Target, a HicB-like antitoxin domain-containing protein from Pseudomonadota: MFYPIVIHQEGDSAYGVTVPDLPGCFSAGDSLNKALINAKKAIKLHIESLLEDGESIPEGCELSRYTDDPKYSDGLWHIVEV

Starting antibody Fv: VH: QVQLQQSDAELVKPGASVKISCKASGYTFTDEPMHWAKQKPEQGLEWIGYINPSYGKIKYNEKFKGKATLTADKSSSTAYMQLNSLTSEDSAVYFCKRGLYGHWGQGTTLTVSS VL: DIQMTQSPASLSVSVGETVTITCRASENIKERLAWYQQKQGKSPQLLVYAADIRADGVPSRFSGSGSGTQYSLKINSLQSEDFGSYYCQHLRRSNPTFGGGTRLEIK

Structure prediction before any mutation:
């Protein structure tokens, strides 16, 4: 499964990660690579929690769905496979 | 910008019912379940249950079935917890909490006077 | 239900010390574990989730670790603002129970 993620950094702070298609799923890391590794783990555990609760698993949308959304205007996009 | 604003403290008599509210702002209310927790003075936290406001799915801790009733109003972005047949054991601070890892409300203190 | 055993229940320490708080689960929780900090009179705040991922804005002196049934929160070089209560919570099953808490007090 693939999910777009958006990575944010304000100044020299840690990297924050938002997963638009999985509300309440987030990640962070002290480096870009760590934030990406943490995002993959966070997404996997979030999906497993949804399955255990009998919830539906949202599909990842195409990046074009979000490119004009001001919520994410300053972010760097990646695609994560889980 | 995420805010969970809970209703004011309550002082009630045994046997009464109370309805605690949790108004959400700064995110899409229907995107995440609303969880509730209980904290007695000088004691730990207990999970009460959640409501998924999108589909109306509710799950309770077995200890709170019959005691707590969870509802949600999508039009006002407000979750509610009703507590019935109150006793002194129900005196606690009650929190709402956004999703699995989200922000917590400020807490609502319930005092059941004997 | 999964039981969470948190230890110690309380701890008196000085600023600058290193602290480790542990949670043991009664069964494998697959790293679905969160740590919260609660200051007196305040609501809990997330420190760590997924056992070892620090929440955004949490200082690097906090670190989570563990797998299976054994989990720890470590606070290096304790600061005066770190005193308060700490809780773990598992998120593996439909009843996400909390540990009993650890009160961290200034010596």
């Amino acid at each position: 499964m693939f999910y777009p993620i958006v990575i944010h950094q304000e100044g020299d702070s840690a990297y924050g990660v938002t997963v638009p298609d999985l509300p309440g799923c987030f990640s962070a890391g002290d480096s870009l690579n760590k934030a990406l590794i943490n995002a993959k783990k966070a997404i996997k555990l979030h999906i497993e929690s949804l399955l255990e609760d009998g919830e539906s698993i949202p599909e990842g949308c195409e990046l074009s769905r979000y490119t004009d959304d001001p919520k994410y205007s300053d972010g760097l996009w990646h695609i994560v496979e889980v | 910008q995420v805010q969970l604003q809970q209703s004011d403290a309550e002082l009630v008599k045994p046997g009464a019912s109370v309805k605690i509210s949790c108004k959400a702002s700064g995110y899409t209310f229907t995107d995440e379940p609303m969880h509730w927790a209980k904290q007695k003075p000088e004691q730990g936290l207990e999970w009460i249950g959640y409501i998924n406001p999108s589909y109306g799915k509710i799950k309770y801790n077995e200890k709170f079935k019959g005691k707590a009733t969870l509802t949600a109003d999508k039009s006002s972005s407000t979750a509610y917890m009703q507590l019935n047949s109150l006793t002194s054991e129900d005196s606690a601070v009650y929190f709402c909490k956004r999703g699995l890892y989200g922000h917590w409300g400020q807490g609502t203190t319930l005092t059941v006077s004997s | 239900d999964i039981q969470m055993t948190q230890s110690p229940a309380s701890l008196s320490v000085s600023v600058g010390e290193t602290v480790t708080i542990t949670c043991r689960a009664s069964e494998n929780i697959k790293e679905r574990l969160a740590w919260y900090q609660q200051k007196q009179g305040k609501s809990p705040q997330l420190l760590v989730y997924a056992a070892d991922i620090r929440a955004d804005g949490v200082p690097s002196r906090f670190s989570g670790s563990g797998s299976g049934t054994q989990y720890s929160l470590k606070i290096n070089s304790l600061q005066s603002e770190d005193f308060g209560s700490y809780y773990c919570q598992h998120l593996r099953r439909s009843n996400p129970t909390f540990g009993g808490g650890t009160r961290l007090e200034i010596k």

The site combined a helical face (N38, K41, A42, L45, E48, S49, E52, D53), strand residues including G16, F26, S27 and A28, and loop residues such as P23, G24, D30 and E55. The light chain covered much of the helical face and F26, while the heavy chain reached P23, F26, D53 and E55.

Binder residues carry H: or L: for the heavy or light chain, target residues have no prefix, and numbering is sequential along each chain. All structures and effects on binding here came from computation, not laboratory measurement. Each candidate was built on and compared with the reference, the best design up to that point.

## Candidate 1: L:E31F

The L:E31F variant's predicted affinity sank far below that of the reference, the starting design. In CDR-L1, L:E31 had packed against K41 and formed a salt bridge with it. With phenylalanine there, the complex could not be modelled with confidence. Replacing the lysine's charge partner with a bulky, neutral ring was a plausible cause.

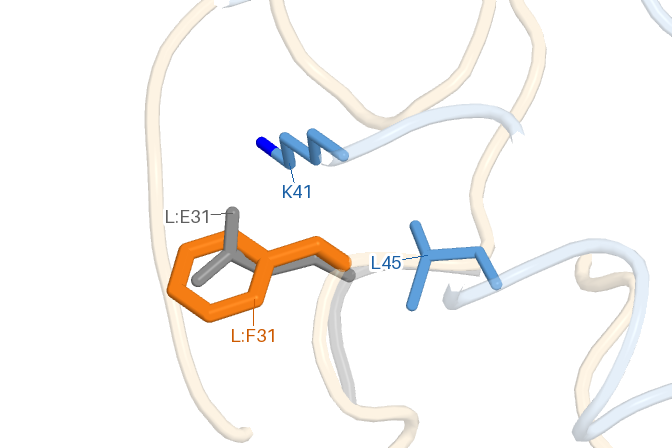
L:E31F near K41 and L45, with the variant overlaid on the earlier pose (old side chain gray, new one orange, target residues blue). In every panel, a dashed line is a polar contact in that particular model; a bond that most other predictions lack is treated as absent in the text.

## Candidate 2: H:Y50S/H:L100I

H:Y50S/H:L100I was predicted to leave the binder about as able to bind as before. H:Y50 in CDR-H2 had only grazed D53, as H:L100 in CDR-H3 had S49, and neither replacement kept a stable contact. Packing of H:Y101 on F26 and L:Y49 on A42 also disappeared, apparently at little net cost. The reference was unchanged.

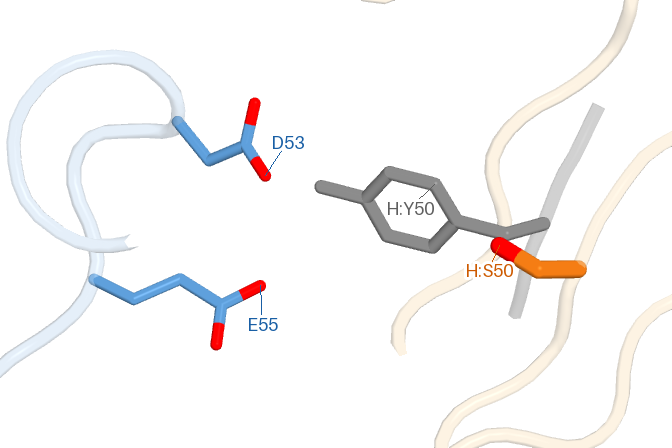
H:Y50S with target residues D53 and E55.

## Candidate 3: L:Y49F

Computed affinity after L:Y49F stood above that of the reference. This framework tyrosine had hydrogen-bonded to the F26 backbone and packed against F26 and A42. Phenylalanine kept only the F26 packing, while H:E32 gained contact with G24. The ring seemed to be the useful part, perhaps because burying the hydroxyl cost more than its hydrogen bond repaid. The mutation was carried forward.

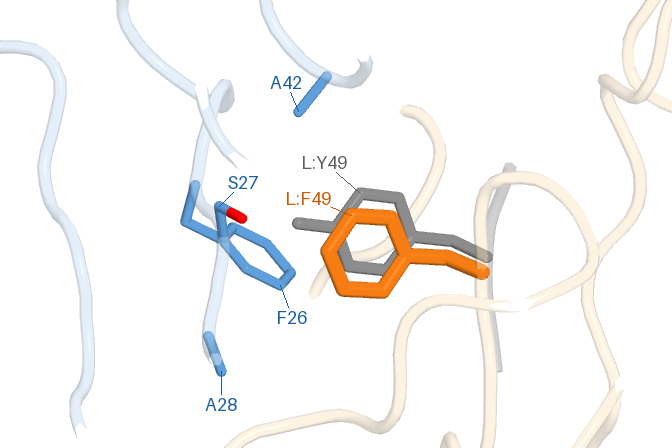
L:Y49F with F26, S27, A28 and A42.

## Candidate 4: H:Y101F

Introducing H:Y101F gave a predicted decline in binding. The CDR-H3 tyrosine had rested against F26, whereas phenylalanine only brushed G24. The same hydroxyl removal that helped at L:49 thus hurt here, possibly because this position preferred a ring with a polar group. Tyrosine was retained.

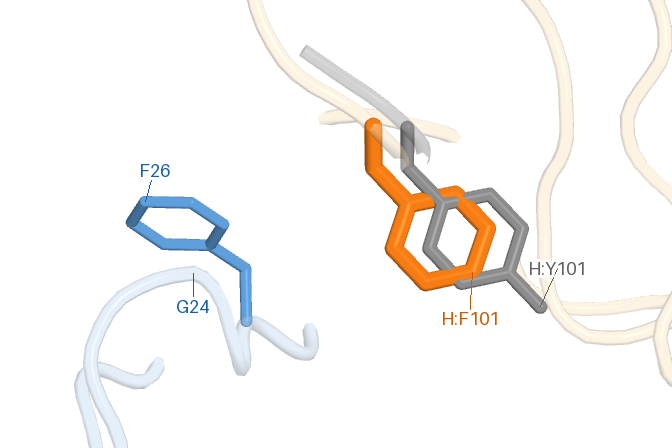
H:Y101F with G24 and F26.

## Candidate 5: L:A50M/L:D52R

The binder bearing L:A50M/L:D52R fell far short of the reference in the predictions and was dropped. Both CDR-L2 residues had engaged K41, L:A50 through a backbone hydrogen bond and L:D52 through a salt bridge. The variant had no reliable docked arrangement. Arginine could have repelled the lysine and methionine could have crowded it, but their effects were not separated.

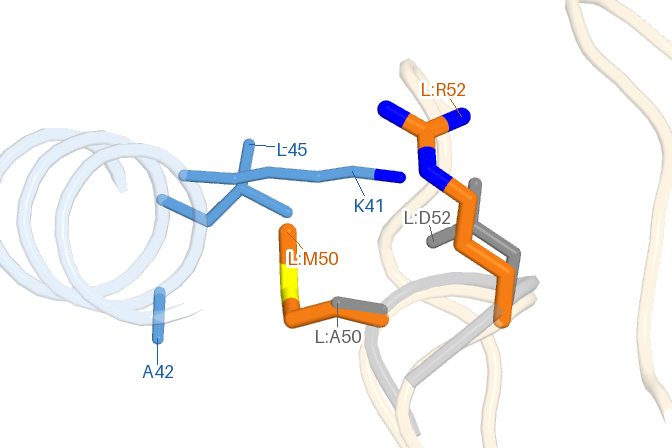
L:A50M/L:D52R near K41, A42 and L45, with the variant overlaid on the earlier pose.

## Candidate 6: L:R92Y

The L:R92Y variant's computed affinity stayed roughly level with the reference. The CDR-L3 arginine had formed a salt bridge with E52, which tyrosine hardly reached. That bridge appeared dispensable in this background, perhaps because L:R32 also paired with E52. Arginine stayed.

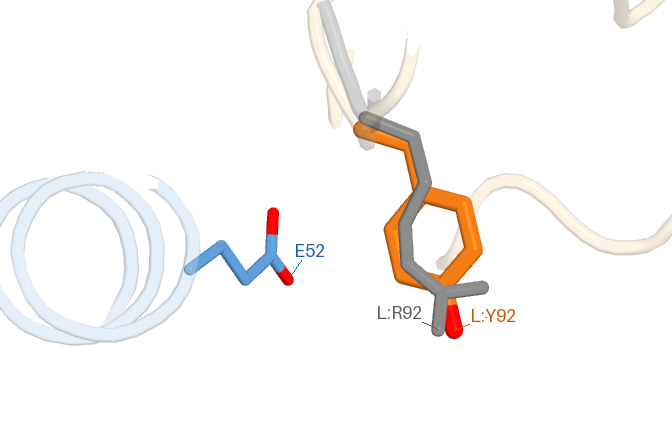
L:R92Y with E52.

## Candidate 7: H:Y101H

H:Y101H was expected to leave binding about the same and was not adopted. Histidine gave up the tyrosine's F26 packing and made no lasting target contact. L:L46 also lost F26, while L:I53 picked up A42. Lost packing at H:101 therefore could not by itself explain the phenylalanine result. A preference for a polar ring fitted both variants, though the contacts did not show why.

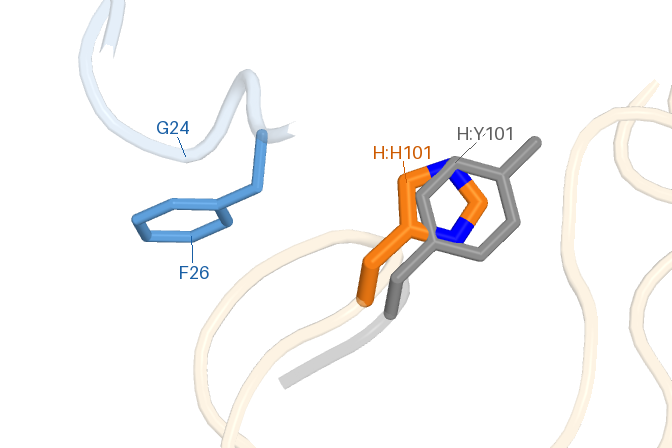
H:Y101H with G24 and F26.

## Candidate 8: H:L100F/L:E31D

Predicted affinity after H:L100F/L:E31D stood about level with the reference, so neither was kept. Where leucine had skimmed S49, H:F100 packed against both S49 and the target's H46, and L:I53 gained contact with A42. L:D31 preserved the glutamate's packing and salt bridge with K41. Set beside candidate 1, this suggested that charge mattered more than exact length at L:31.

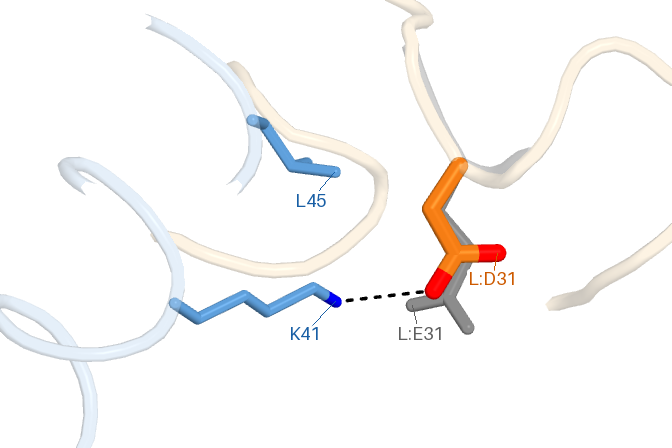
L:E31D with K41 and L45.

## Candidate 9: H:K57T

Introducing H:K57T brought a drop in modelled binding. The CDR-H2 lysine had hydrogen-bonded to the D53 backbone and formed a salt bridge with E55. Threonine, short and uncharged, did neither. The H:Y55 hydrogen bond to E55 also went, as did packing of H:Y101 and L:L46 on F26. Lysine probably helped anchor the heavy chain at this acidic edge, and it was retained.

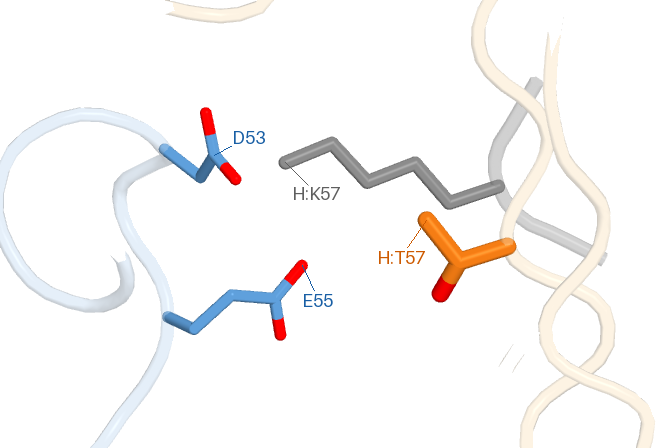
H:K57T with D53 and E55.

## Candidate 10: H:Y55S

The binder bearing H:Y55S was predicted to perform much like the reference, which stayed in place. Serine lost the CDR-H2 tyrosine's hydrogen bond to E55, and the H:K57 salt bridge to E55 disappeared too. H:N52 formed a new hydrogen bond to that glutamate, which may have compensated. E55 seemed able to change partners.

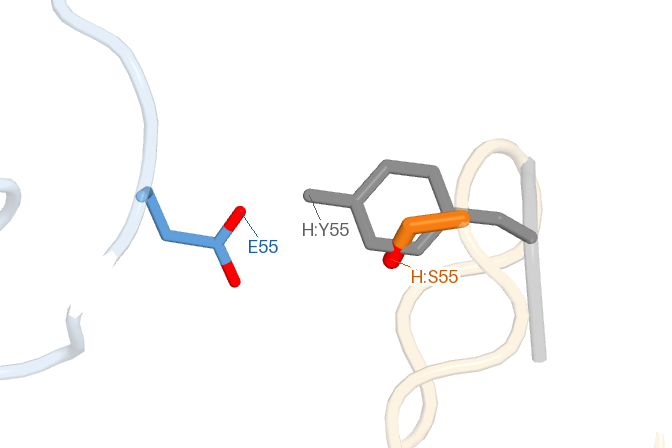
H:Y55S with E55.

## Candidate 11: L:D56Q

The L:D56Q variant's predicted affinity rose above the reference. The CDR-L2 aspartate had made only glancing contact with A14, G16 and A28. Glutamine packed against G16, and L:F49 extended its packing to S27. A longer, neutral side chain probably suited these small, uncharged residues, since a carboxylate is costly to shield from water without a partner. This became the reference.

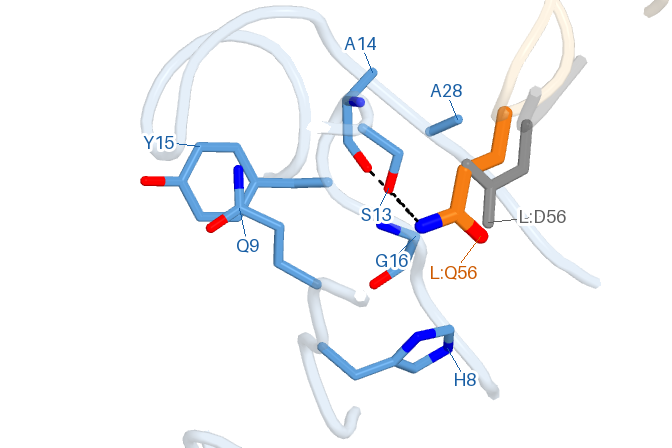
L:D56Q with nearby target residues including A14, Y15, G16 and A28.

## Candidate 12: L:R32M/L:R93L

L:R32M/L:R93L was predicted to leave the binder better able to bind, and both mutations were carried forward. In CDR-L1, L:R32 had packed on L45, E48 and S49 and formed salt bridges with E48 and E52. Methionine kept the packing without the charge, and L:K30 took up a salt bridge with E48.

In CDR-L3, L:R93 had scarcely met E52, whereas leucine packed against it and hydrogen-bonded to it through its own backbone. L:R92 also gained packing on E52, and L:S94 a hydrogen bond to the E52 backbone. Thinning out the clustered arginines may have let these loops settle closer, but neither mutation could be credited alone.

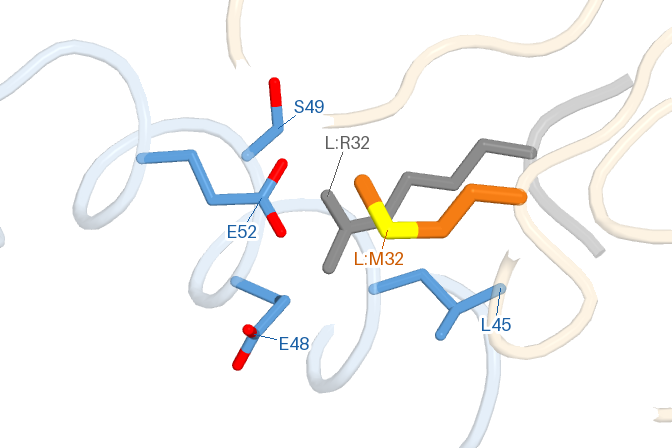
L:R32M with L45, E48, S49 and E52.

## Candidate 13: H:Y55K/L:I53Q

Computed affinity after H:Y55K/L:I53Q stood far below the reference, and the pair was discarded. H:K55 lost the tyrosine's hydrogen bond to E55 and found no stable partner despite its complementary charge. In CDR-L2, L:I53 had packed against N38 and K41. Glutamine kept N38 and hydrogen-bonded to its backbone, but lost K41. L:S94 also lost hydrogen bonds to the E52 backbone and D53. The earlier tolerance of serine at H:55 cast suspicion on L:I53Q, without clearing the lysine.

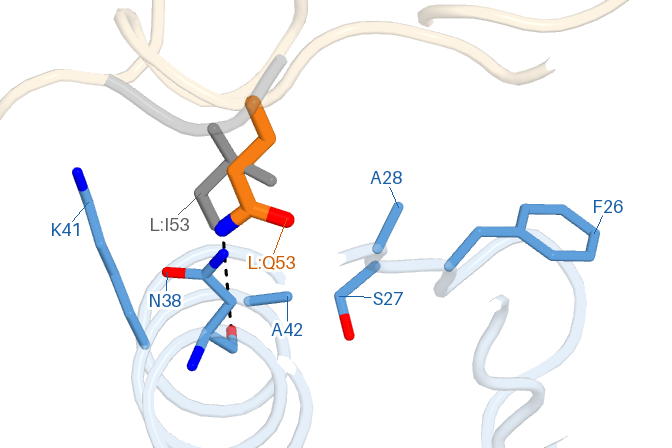
L:I53Q with nearby target residues including F26, N38, K41 and A42.

## Candidate 14: L:I53V

Introducing L:I53V alone gave a large predicted decline in binding. Valine, one carbon smaller, still packed against N38 but no longer against K41, and L:S94 again lost its hydrogen bond to the E52 backbone. New packing of L:A50 on K41 and a salt bridge from H:K57 to D53 did not make up for it. Both L:53 replacements had lost K41, suggesting that isoleucine's nonpolar reach mattered. It was retained.

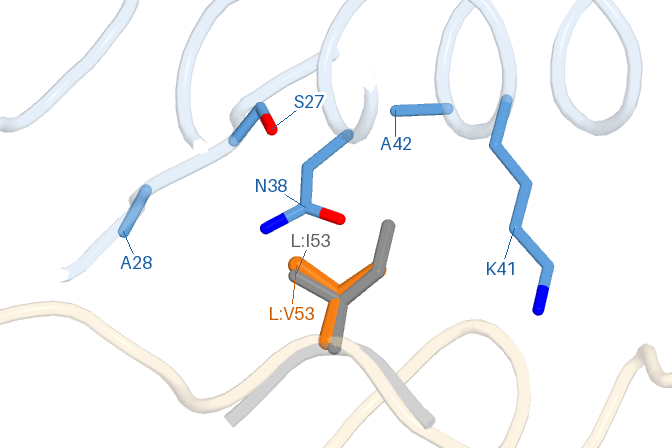
L:I53V with nearby target residues including N38, K41 and A42.

## Candidate 15: H:K57F

The binder bearing H:K57F did far worse than the reference in the predictions and was set aside. Phenylalanine replaced neither the lysine's hydrogen bond to the D53 backbone nor its salt bridge with E55, and the L:S94 bond to the E52 backbone vanished. With both a small polar residue and a large aromatic faring badly, the long, positively charged side chain was probably what counted.

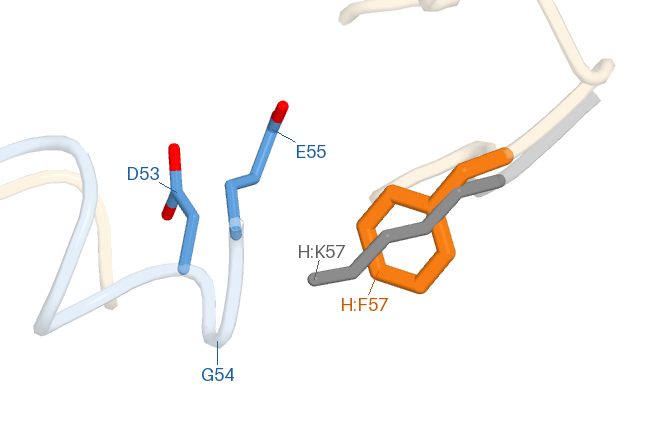
H:K57F with D53, G54 and E55.

## Candidate 16: L:R92N

The L:R92N variant's modelled affinity sank far below the reference, so arginine stayed. It had provided both packing and a salt bridge at E52, whereas asparagine only grazed S49 and E52. The backbone-mediated hydrogen bonds from L:L93 and L:S94 to E52 were lost as well. Tyrosine had been tolerated earlier, so either bulk mattered here or L:R92 had become more important once L:R32M/L:R93L was in place.

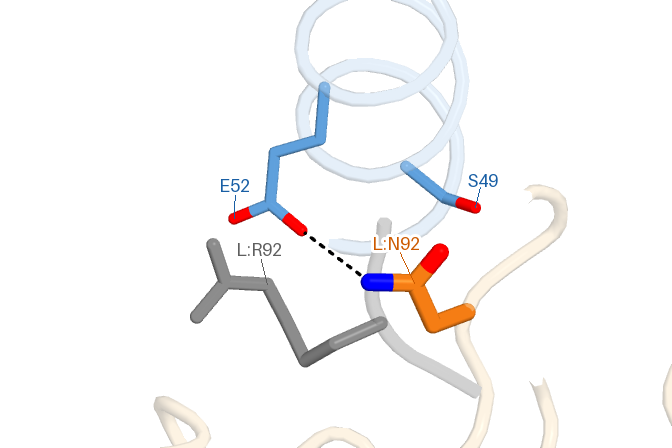
L:R92N with S49 and E52, with the earlier binder overlaid on the new pose.

## The resulting design and the target's preferences

The best design overall was candidate 12, carrying L:R32M/L:Y49F/L:D56Q/L:R93L. It was predicted to bind far better than the start, with a confidently modelled interface.

Its sequence: VH: QVQLQQSDAELVKPGASVKISCKASGYTFTDEPMHWAKQKPEQGLEWIGYINPSYGKIKYNEKFKGKATLTADKSSSTAYMQLNSLTSEDSAVYFCKRGLYGHWGQGTTLTVSS VL: DIQMTQSPASLSVSVGETVTITCRASENIKEMLAWYQQKQGKSPQLLVFAADIRAQGVPSRFSGSGSGTQYSLKINSLQSEDFGSYYCQHLRLSNPTFGGGTRLEIK

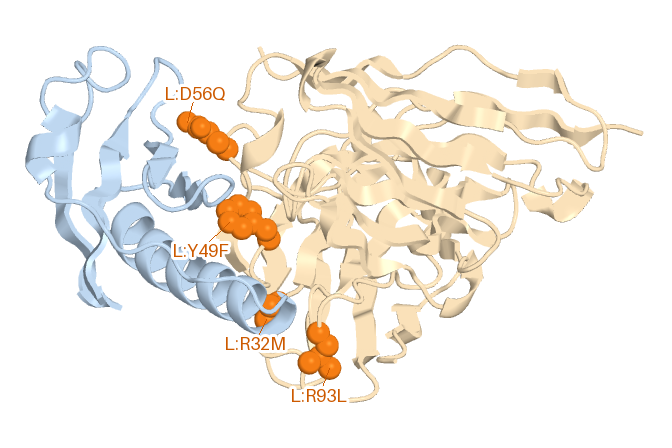
The whole final complex, with the target pale blue, the binder pale orange and side chains that differ from the start as orange spheres.

The predictions favored surrounding K41 with acidic residues at L:31 and L:52, a small alanine at L:50, and isoleucine at L:53 packing against it and N38. On the strands, they favored phenylalanine at L:49 against F26 and S27, and neutral glutamine at L:56 against G16.

Along the helical face, they preferred methionine at L:32 over L45, E48 and S49, together with leucine at L:93 against E52. Positive charge was favored selectively, with arginine at L:92 for E52 and lysine at H:57 for the D53 backbone and E55. Tyrosine or histidine suited H:101, while H:50, H:55 and H:100 tolerated some changes.

The predictions argued against bulky or positive replacements around K41, shortening L:I53, stripping the polar group from H:101, neutralizing H:K57, or placing a short, neutral residue at L:92. Extra polar contacts were no guarantee of better predicted binding: the favored designs gave up a hydrogen bond at L:49 and salt bridges at L:32 while keeping nonpolar packing at both.